Mutating an antibody Fv against a Rop-like protein

The starting design is an antibody Fv that sits across the helices of a Rop-like protein from Verrucomicrobiota. Every structure and binding verdict here comes from computation rather than experiment.

Target sequence: MDRPAAIAQIREAAKNIALQFMKIHPALPGLNDAETMGDCIKALHEMTVQIEIIKKKVGKLERQDDSTIL

Starting design: VH: QVHLVQSGAEVKEPGSSVTVSCKASGGDDIGIKISWVRQAPGQGLEWMGGIWILLDVATSAQRFQGRVTFTADESTTTVYMDLSSLRSDDTAVYYCAREGERPGSRGGPVPASYFDSWGQGTLVTVSS VL: EIVMTQSPATLSLSSGERATLSCRASRSVYNMLAWYQQKPGQAPRLLIYDASNRATGFSARFAGSGSGTEFTLTISSLQSEDSAIYYCQQYVDKNQLTFGQGTKVEIK

H: and L: mark the binder's heavy and light chains, and residues without a prefix are the target's. Numbering is sequential along each chain and follows no antibody scheme.

In CDR-H1, H:D29 forms a salt bridge with K56, H:I30 rests against E52 and K56, and H:G31 makes a backbone hydrogen bond to E52. In CDR-H2, H:W52, H:L55 and H:V57 cover a nonpolar patch of A18, L19, M22 and I51, while H:L54 lies against E52. CDR-H3 reaches K42 and H45, and the light chain meets H25, P29, A34 and M37.

1. Q: In brief, what is the predicted binding consequence of H:W52L? A: Essentially unaltered binding. The tryptophan lies against M22, whereas the smaller leucine only grazes T48 and E52. H:L55 trades its backbone hydrogen bond to K55 for packing, and framework residue H:E74 gains a salt bridge with K55, so gains may offset losses. The starting design remains the current lead.

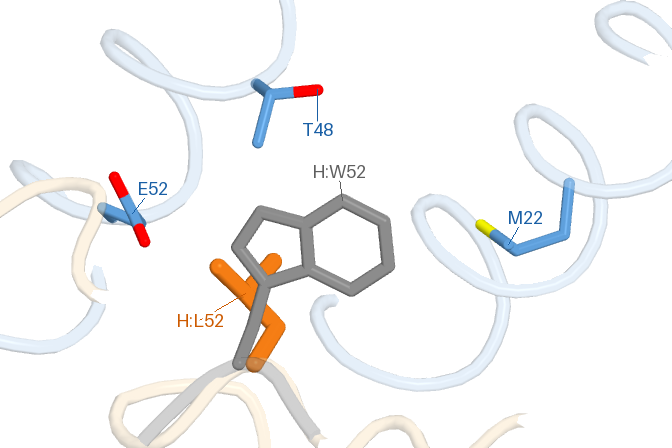
H:W52L beside M22, T48 and E52, with the old side chain gray, the new one orange and target residues blue. Throughout, dashed lines are the polar contacts of just the one model drawn; the description keeps to bonds found in a majority of the models.

2. Q: Is predicted binding lower or higher after H:L54V/H:P109K/L:Y30F? A: Higher. H:V54 keeps the leucine's contacts with E52 and K55 and adds packing against K56. L:F30, lacking the tyrosine hydroxyl, stays on M37 and exchanges A34 for N32. H:K109, like the proline, only skims the target. A closer fit at H:V54 may help, but no mutation is isolated. All three enter the current lead.

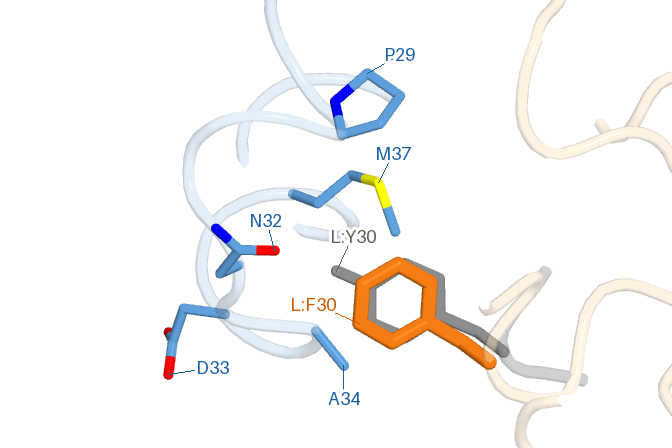
L:Y30F with target residues P29, N32, D33, A34 and M37.

3. Q: After H:D29E/H:G31E/H:E101D, is the Fv predicted to bind more or less avidly? A: Far less avidly, it seems, and no reliable bound arrangement emerges. In the current lead, H:D29 pairs with K56, H:G31 bonds to E52 and H:E101 brushes H45. Replacing the glycine may put bulk and a repelling negative charge beside E52, though the other mutations could contribute. None is kept.

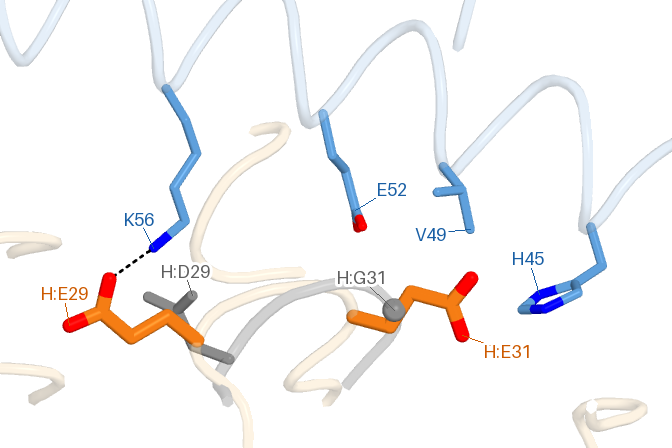
H:G31E and H:D29E with H45, V49, E52 and K56.

4. Q: What is the expected binding outcome of H:I30F/H:V54Q/H:T59W? A: Probably greatly diminished binding. The Fv can no longer be placed with confidence. Beforehand, H:I30 and H:V54 both lie against E52 and K56, and H:T59 just reaches M22. Each replacement is larger, so crowding is a plausible cause. The current lead stands.

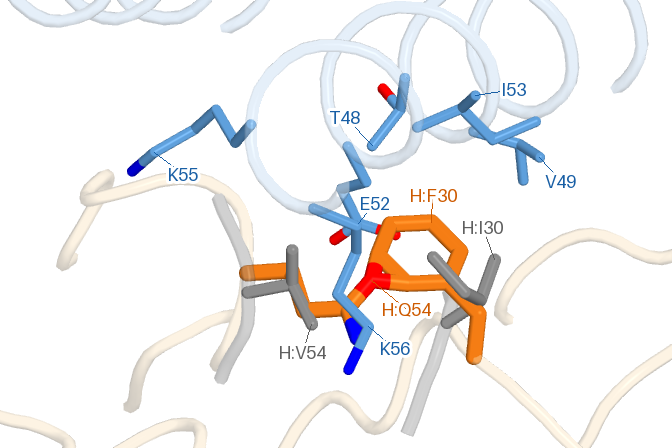
H:I30F and H:V54Q laid onto the earlier design's pose, near V49, E52, K55 and K56.

5. Q: How would you summarise the predicted effect of H:E101I? A: Enhanced binding. Glutamate and isoleucine both make only glancing contact with H45, so the contacts do not explain the gain. A nonpolar side chain may be easier than a carboxylate to shield from water here. This single mutation is carried forward.

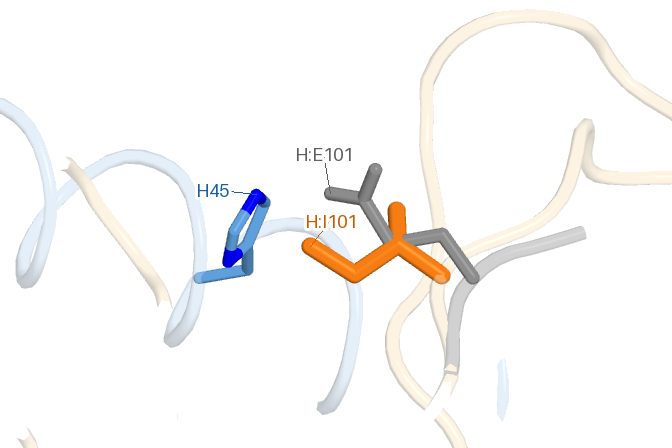
H:E101I next to target residue H45.

6. Q: Is computed binding lower or higher after H:R106H/H:G108Q/H:P111I? A: Much lower. H:R106 forms salt bridges with E35 and D39, which the shorter, mostly neutral histidine loses. H:I111 keeps the proline's contact with H45 but not I41. H:Q108 gains packing against K42 and a hydrogen bond to E46, apparently too little to compensate. The design is dropped.

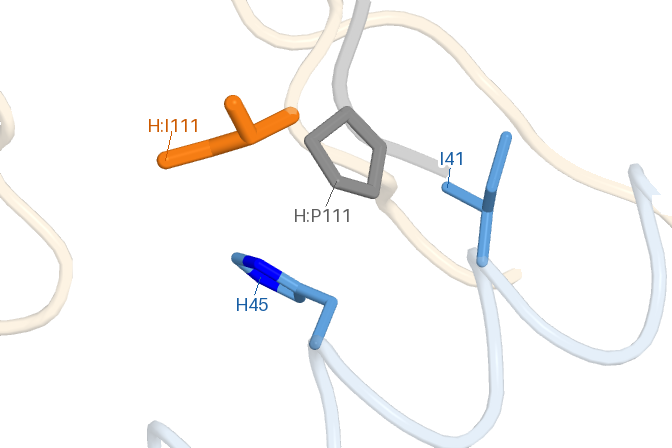
H:P111I with I41 and H45.

7. Q: After H:W52M/H:R106I/L:V92I, does the modelled Fv bind more or less avidly? A: Less avidly, it seems. H:M52 gives up the tryptophan's contact with M22 and finds no lasting partner. H:I106 loses the salt bridges to E35 and D39, while L:I92 covers P29 and M37 as valine does. Removing the arginine again accompanies a setback, suggesting that its charge suits this acidic patch. The current lead is unchanged.

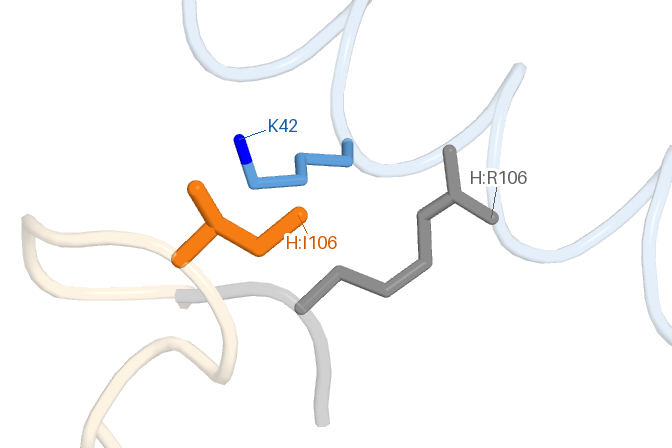
H:R106I near K42, with the old binder laid onto the new pose.

8. Q: What binding outcome is expected from H:W52L/H:D56E/H:P111L? A: Probably improved binding. H:D56 scarcely reaches K55, but the longer glutamate forms a salt bridge with it. H:L52 leaves M22 for T48, and H:L111 holds H45 while losing I41. Nearby, H:L55 gains A14 and H:V57 gains K15. Since H:W52L alone is neutral in design 1, the salt bridge is an attractive explanation, though an unproven one. All three mutations join the current lead.

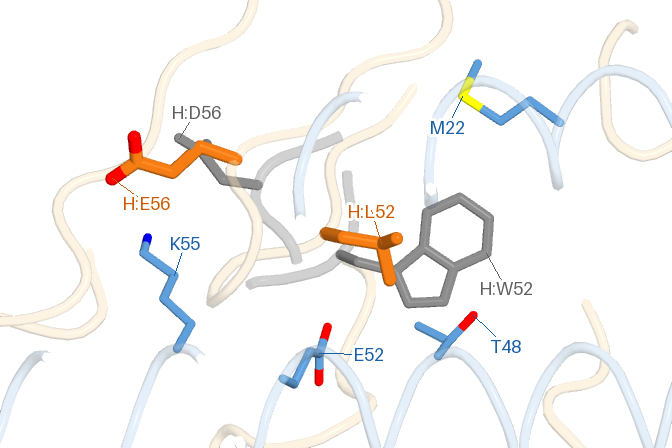
H:W52L and H:D56E with M22, T48, E52 and K55.

9. Q: In short, what does H:D28S/H:G104T/L:N53T do to predicted binding? A: It leaves it about the same. H:D28 and L:N53 have no stable target contact, and neither do their replacements. H:T104 comes just within reach of K42. H:R106 and H:V110 add packing against D39 and I41 respectively, without evident benefit. The mutated positions appear peripheral, and the changes are not kept.

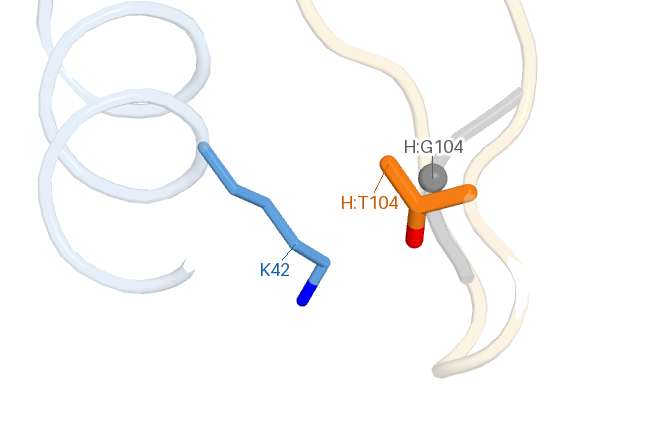
H:G104T beside target residue K42.

10. Q: Is predicted binding lower or higher after H:I30L/H:V110E/L:N95S? A: Lower. H:L30 adds E52 and I53 to the isoleucine's contacts with V49 and K56, but H:E74 loses its packing against K56. H:E110 rests on K42 as valine does, without forming a salt bridge, and L:S95 remains marginal near P26. An unpaired charge at H:E110 may be costly, although the contacts give no clear cause. The current lead stays.

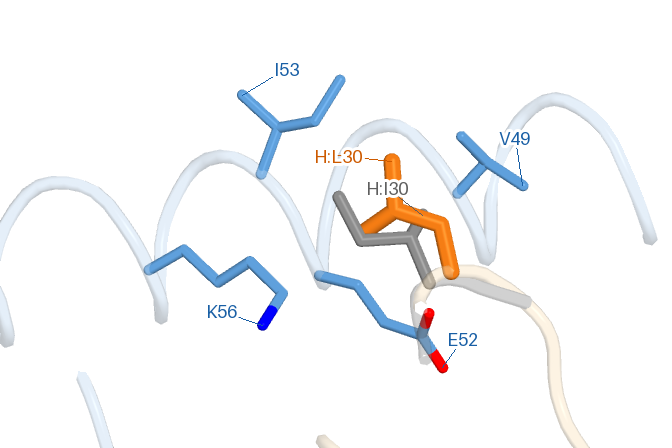
H:I30L with V49, E52, I53 and K56.

11. Q: After H:L55K/H:T59V/H:I101V, is the Fv expected to bind more or less avidly? A: Much less avidly, it appears, with no dependable model of the complex. In the current lead, H:L55 nestles against A14, I51 and E52, H:I101 now rests on H45, and H:T59 grazes M22. Putting a charged lysine into the leucine's partly nonpolar site is a likely problem, and shortening H:I101 could add to it. The design is set aside.

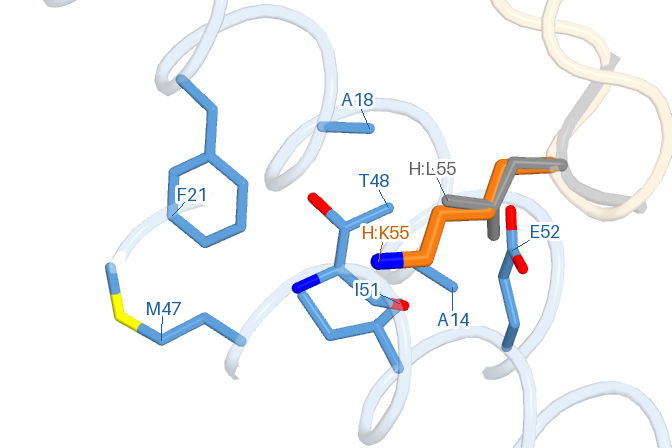
H:L55K laid onto the earlier design's pose, among A14, A18, F21, M47, T48, I51 and E52.

12. Q: What is the expected binding outcome of H:V54A? A: Probably sharply diminished binding. Valine presses against E52, K55 and K56. Alanine keeps E52 and the backbone hydrogen bond to K55 but loses the packing against both lysines. Because this mutation stands alone, it shows that the side chain matters in the model, presumably because valine's methyl groups fit against the lysines' hydrocarbon stems. H:V54 is retained.

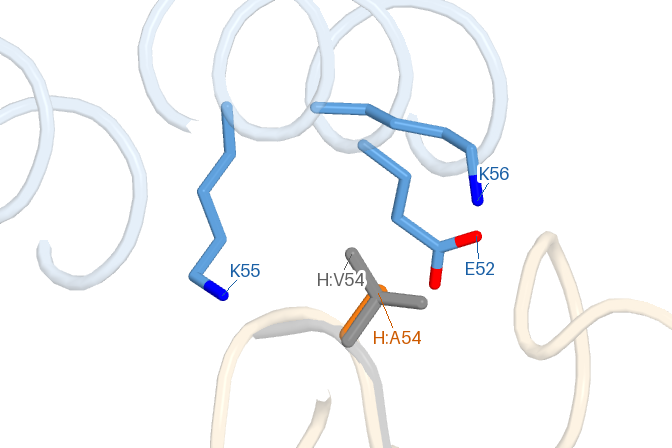
H:V54A with E52, K55 and K56.

13. Q: Briefly, what is the computed binding consequence of H:V54H/L:M32L/L:K94S? A: Greatly reduced binding, and the Fv finds no convincing position. The mutations replace residues that touch E52, K55 and K56 (H:V54), I41 (L:M32) and H25 (L:K94). A polar ring may fit poorly in the valine's place, but the light-chain mutations cannot be ruled out. Nothing is carried forward.

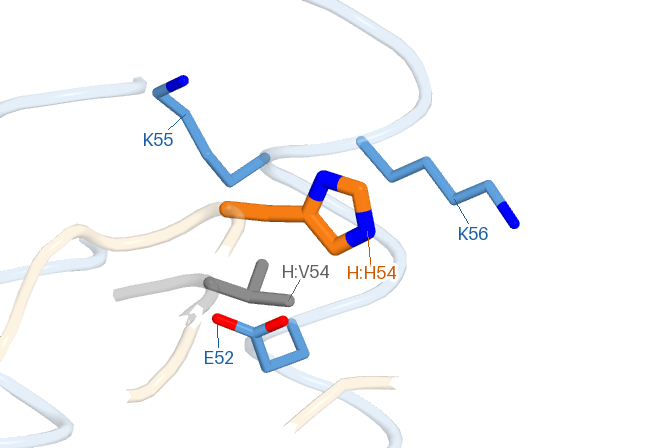
H:V54H beside E52, K55 and K56.

14. Q: Is modelled binding lower or higher after H:I32L/H:L52W/H:L111P? A: Lower. The restored H:W52 leaves T48 for M22, and the restored H:P111 regains I41, while H:L32 loses the isoleucine's faint contact with E52. H:L55 shifts from A14 to A18, and H:V57 loses K15 and A18. H:E56 is still present, which hints that one or both leucines from design 8 contribute, though H:I32L clouds the comparison. The current lead holds.

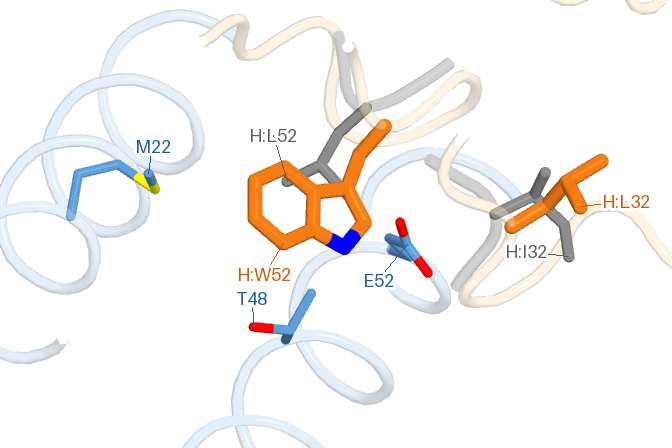
H:L52W and H:I32L with M22, T48 and E52.

15. Q: After H:V54Q/L:R27W/L:N95L, is the Fv predicted to bind more or less avidly? A: Far less avidly, it seems, and its placement becomes uncertain. L:R27 only brushes P29, and L:N95 only brushes M22 and P26. Suspicion therefore falls on exchanging the closely packed valine for a longer, polar glutamine, as in design 4, although a bulky tryptophan could also interfere. The mutations are discarded.

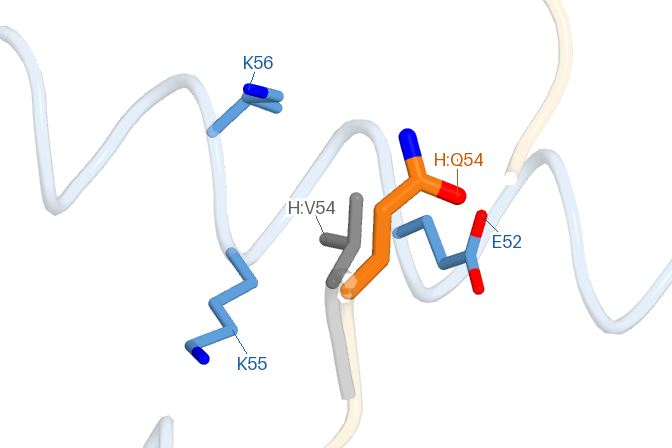
H:V54Q laid onto the earlier design's pose, with E52, K55 and K56.

16. Q: What binding outcome is expected from H:L52N/H:V54E/L:V92I? A: Probably severely diminished binding, with no trustworthy arrangement to inspect. Asparagine puts a polar group where H:L52 meets T48, and glutamate puts a negative charge where H:V54 meets E52. The neighbouring lysines apparently do not compensate. L:V92I is a conservative change that preserves the P29 and M37 contacts in design 7, so the heavy-chain mutations seem likelier causes. The current lead remains.

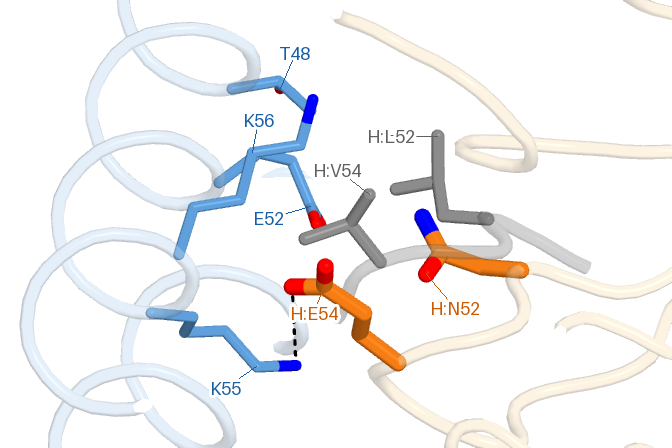
H:V54E and H:L52N with T48, E52, K55 and K56.

The best design overall is design 8, which carries H:W52L/H:L54V/H:D56E/H:E101I/H:P109K/H:P111L/L:Y30F. It is predicted to bind far better than the starting design, with moderate confidence in the modelled interface.

Final design: VH: QVHLVQSGAEVKEPGSSVTVSCKASGGDDIGIKISWVRQAPGQGLEWMGGILIVLEVATSAQRFQGRVTFTADESTTTVYMDLSSLRSDDTAVYYCAREGIRPGSRGGKVLASYFDSWGQGTLVTVSS VL: EIVMTQSPATLSLSSGERATLSCRASRSVFNMLAWYQQKPGQAPRLLIYDASNRATGFSARFAGSGSGTEFTLTISSLQSEDSAIYYCQQYVDKNQLTFGQGTKVEIK

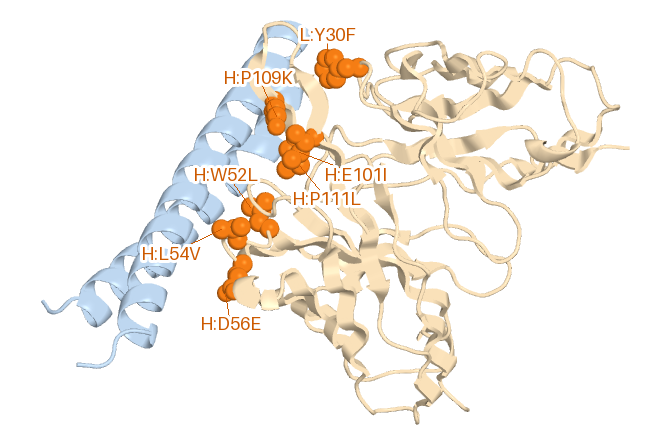
The whole final complex, with the target pale blue, the binder pale orange and side chains that differ from the start as orange spheres.

Against this target, the predictions favor compact nonpolar side chains on the helices, bordered by complementary charges. The clearest cases, each tested alone, are valine over alanine at H:54, against E52, K55 and K56, and isoleucine over glutamate at H:101, beside H45. Other aliphatic residues extend that surface: H:I30 on V49, H:L52 on T48, H:L55 on A14 and I51, H:V57 on A18, L19 and M22, H:V110 on K42 and H:L111 on H45. In the light chain, nonpolar L:F30 and L:V92 cover P29 and M37, and L:M32 covers I41.

Around these contacts, the favored design sets acidic H:D29, H:E56 and H:E74 against the K55 and K56 patch, and basic H:R106 against E35. Glycines H:G31 and H:G107 supply backbone hydrogen bonds to E52 and K42.

The predictions argue against shrinking H:V54. On the weaker evidence of combined mutations, they also disfavor polar or charged residues there, charge at H:31, H:55 or H:110, an aromatic ring at H:30, and loss of the arginine at H:106.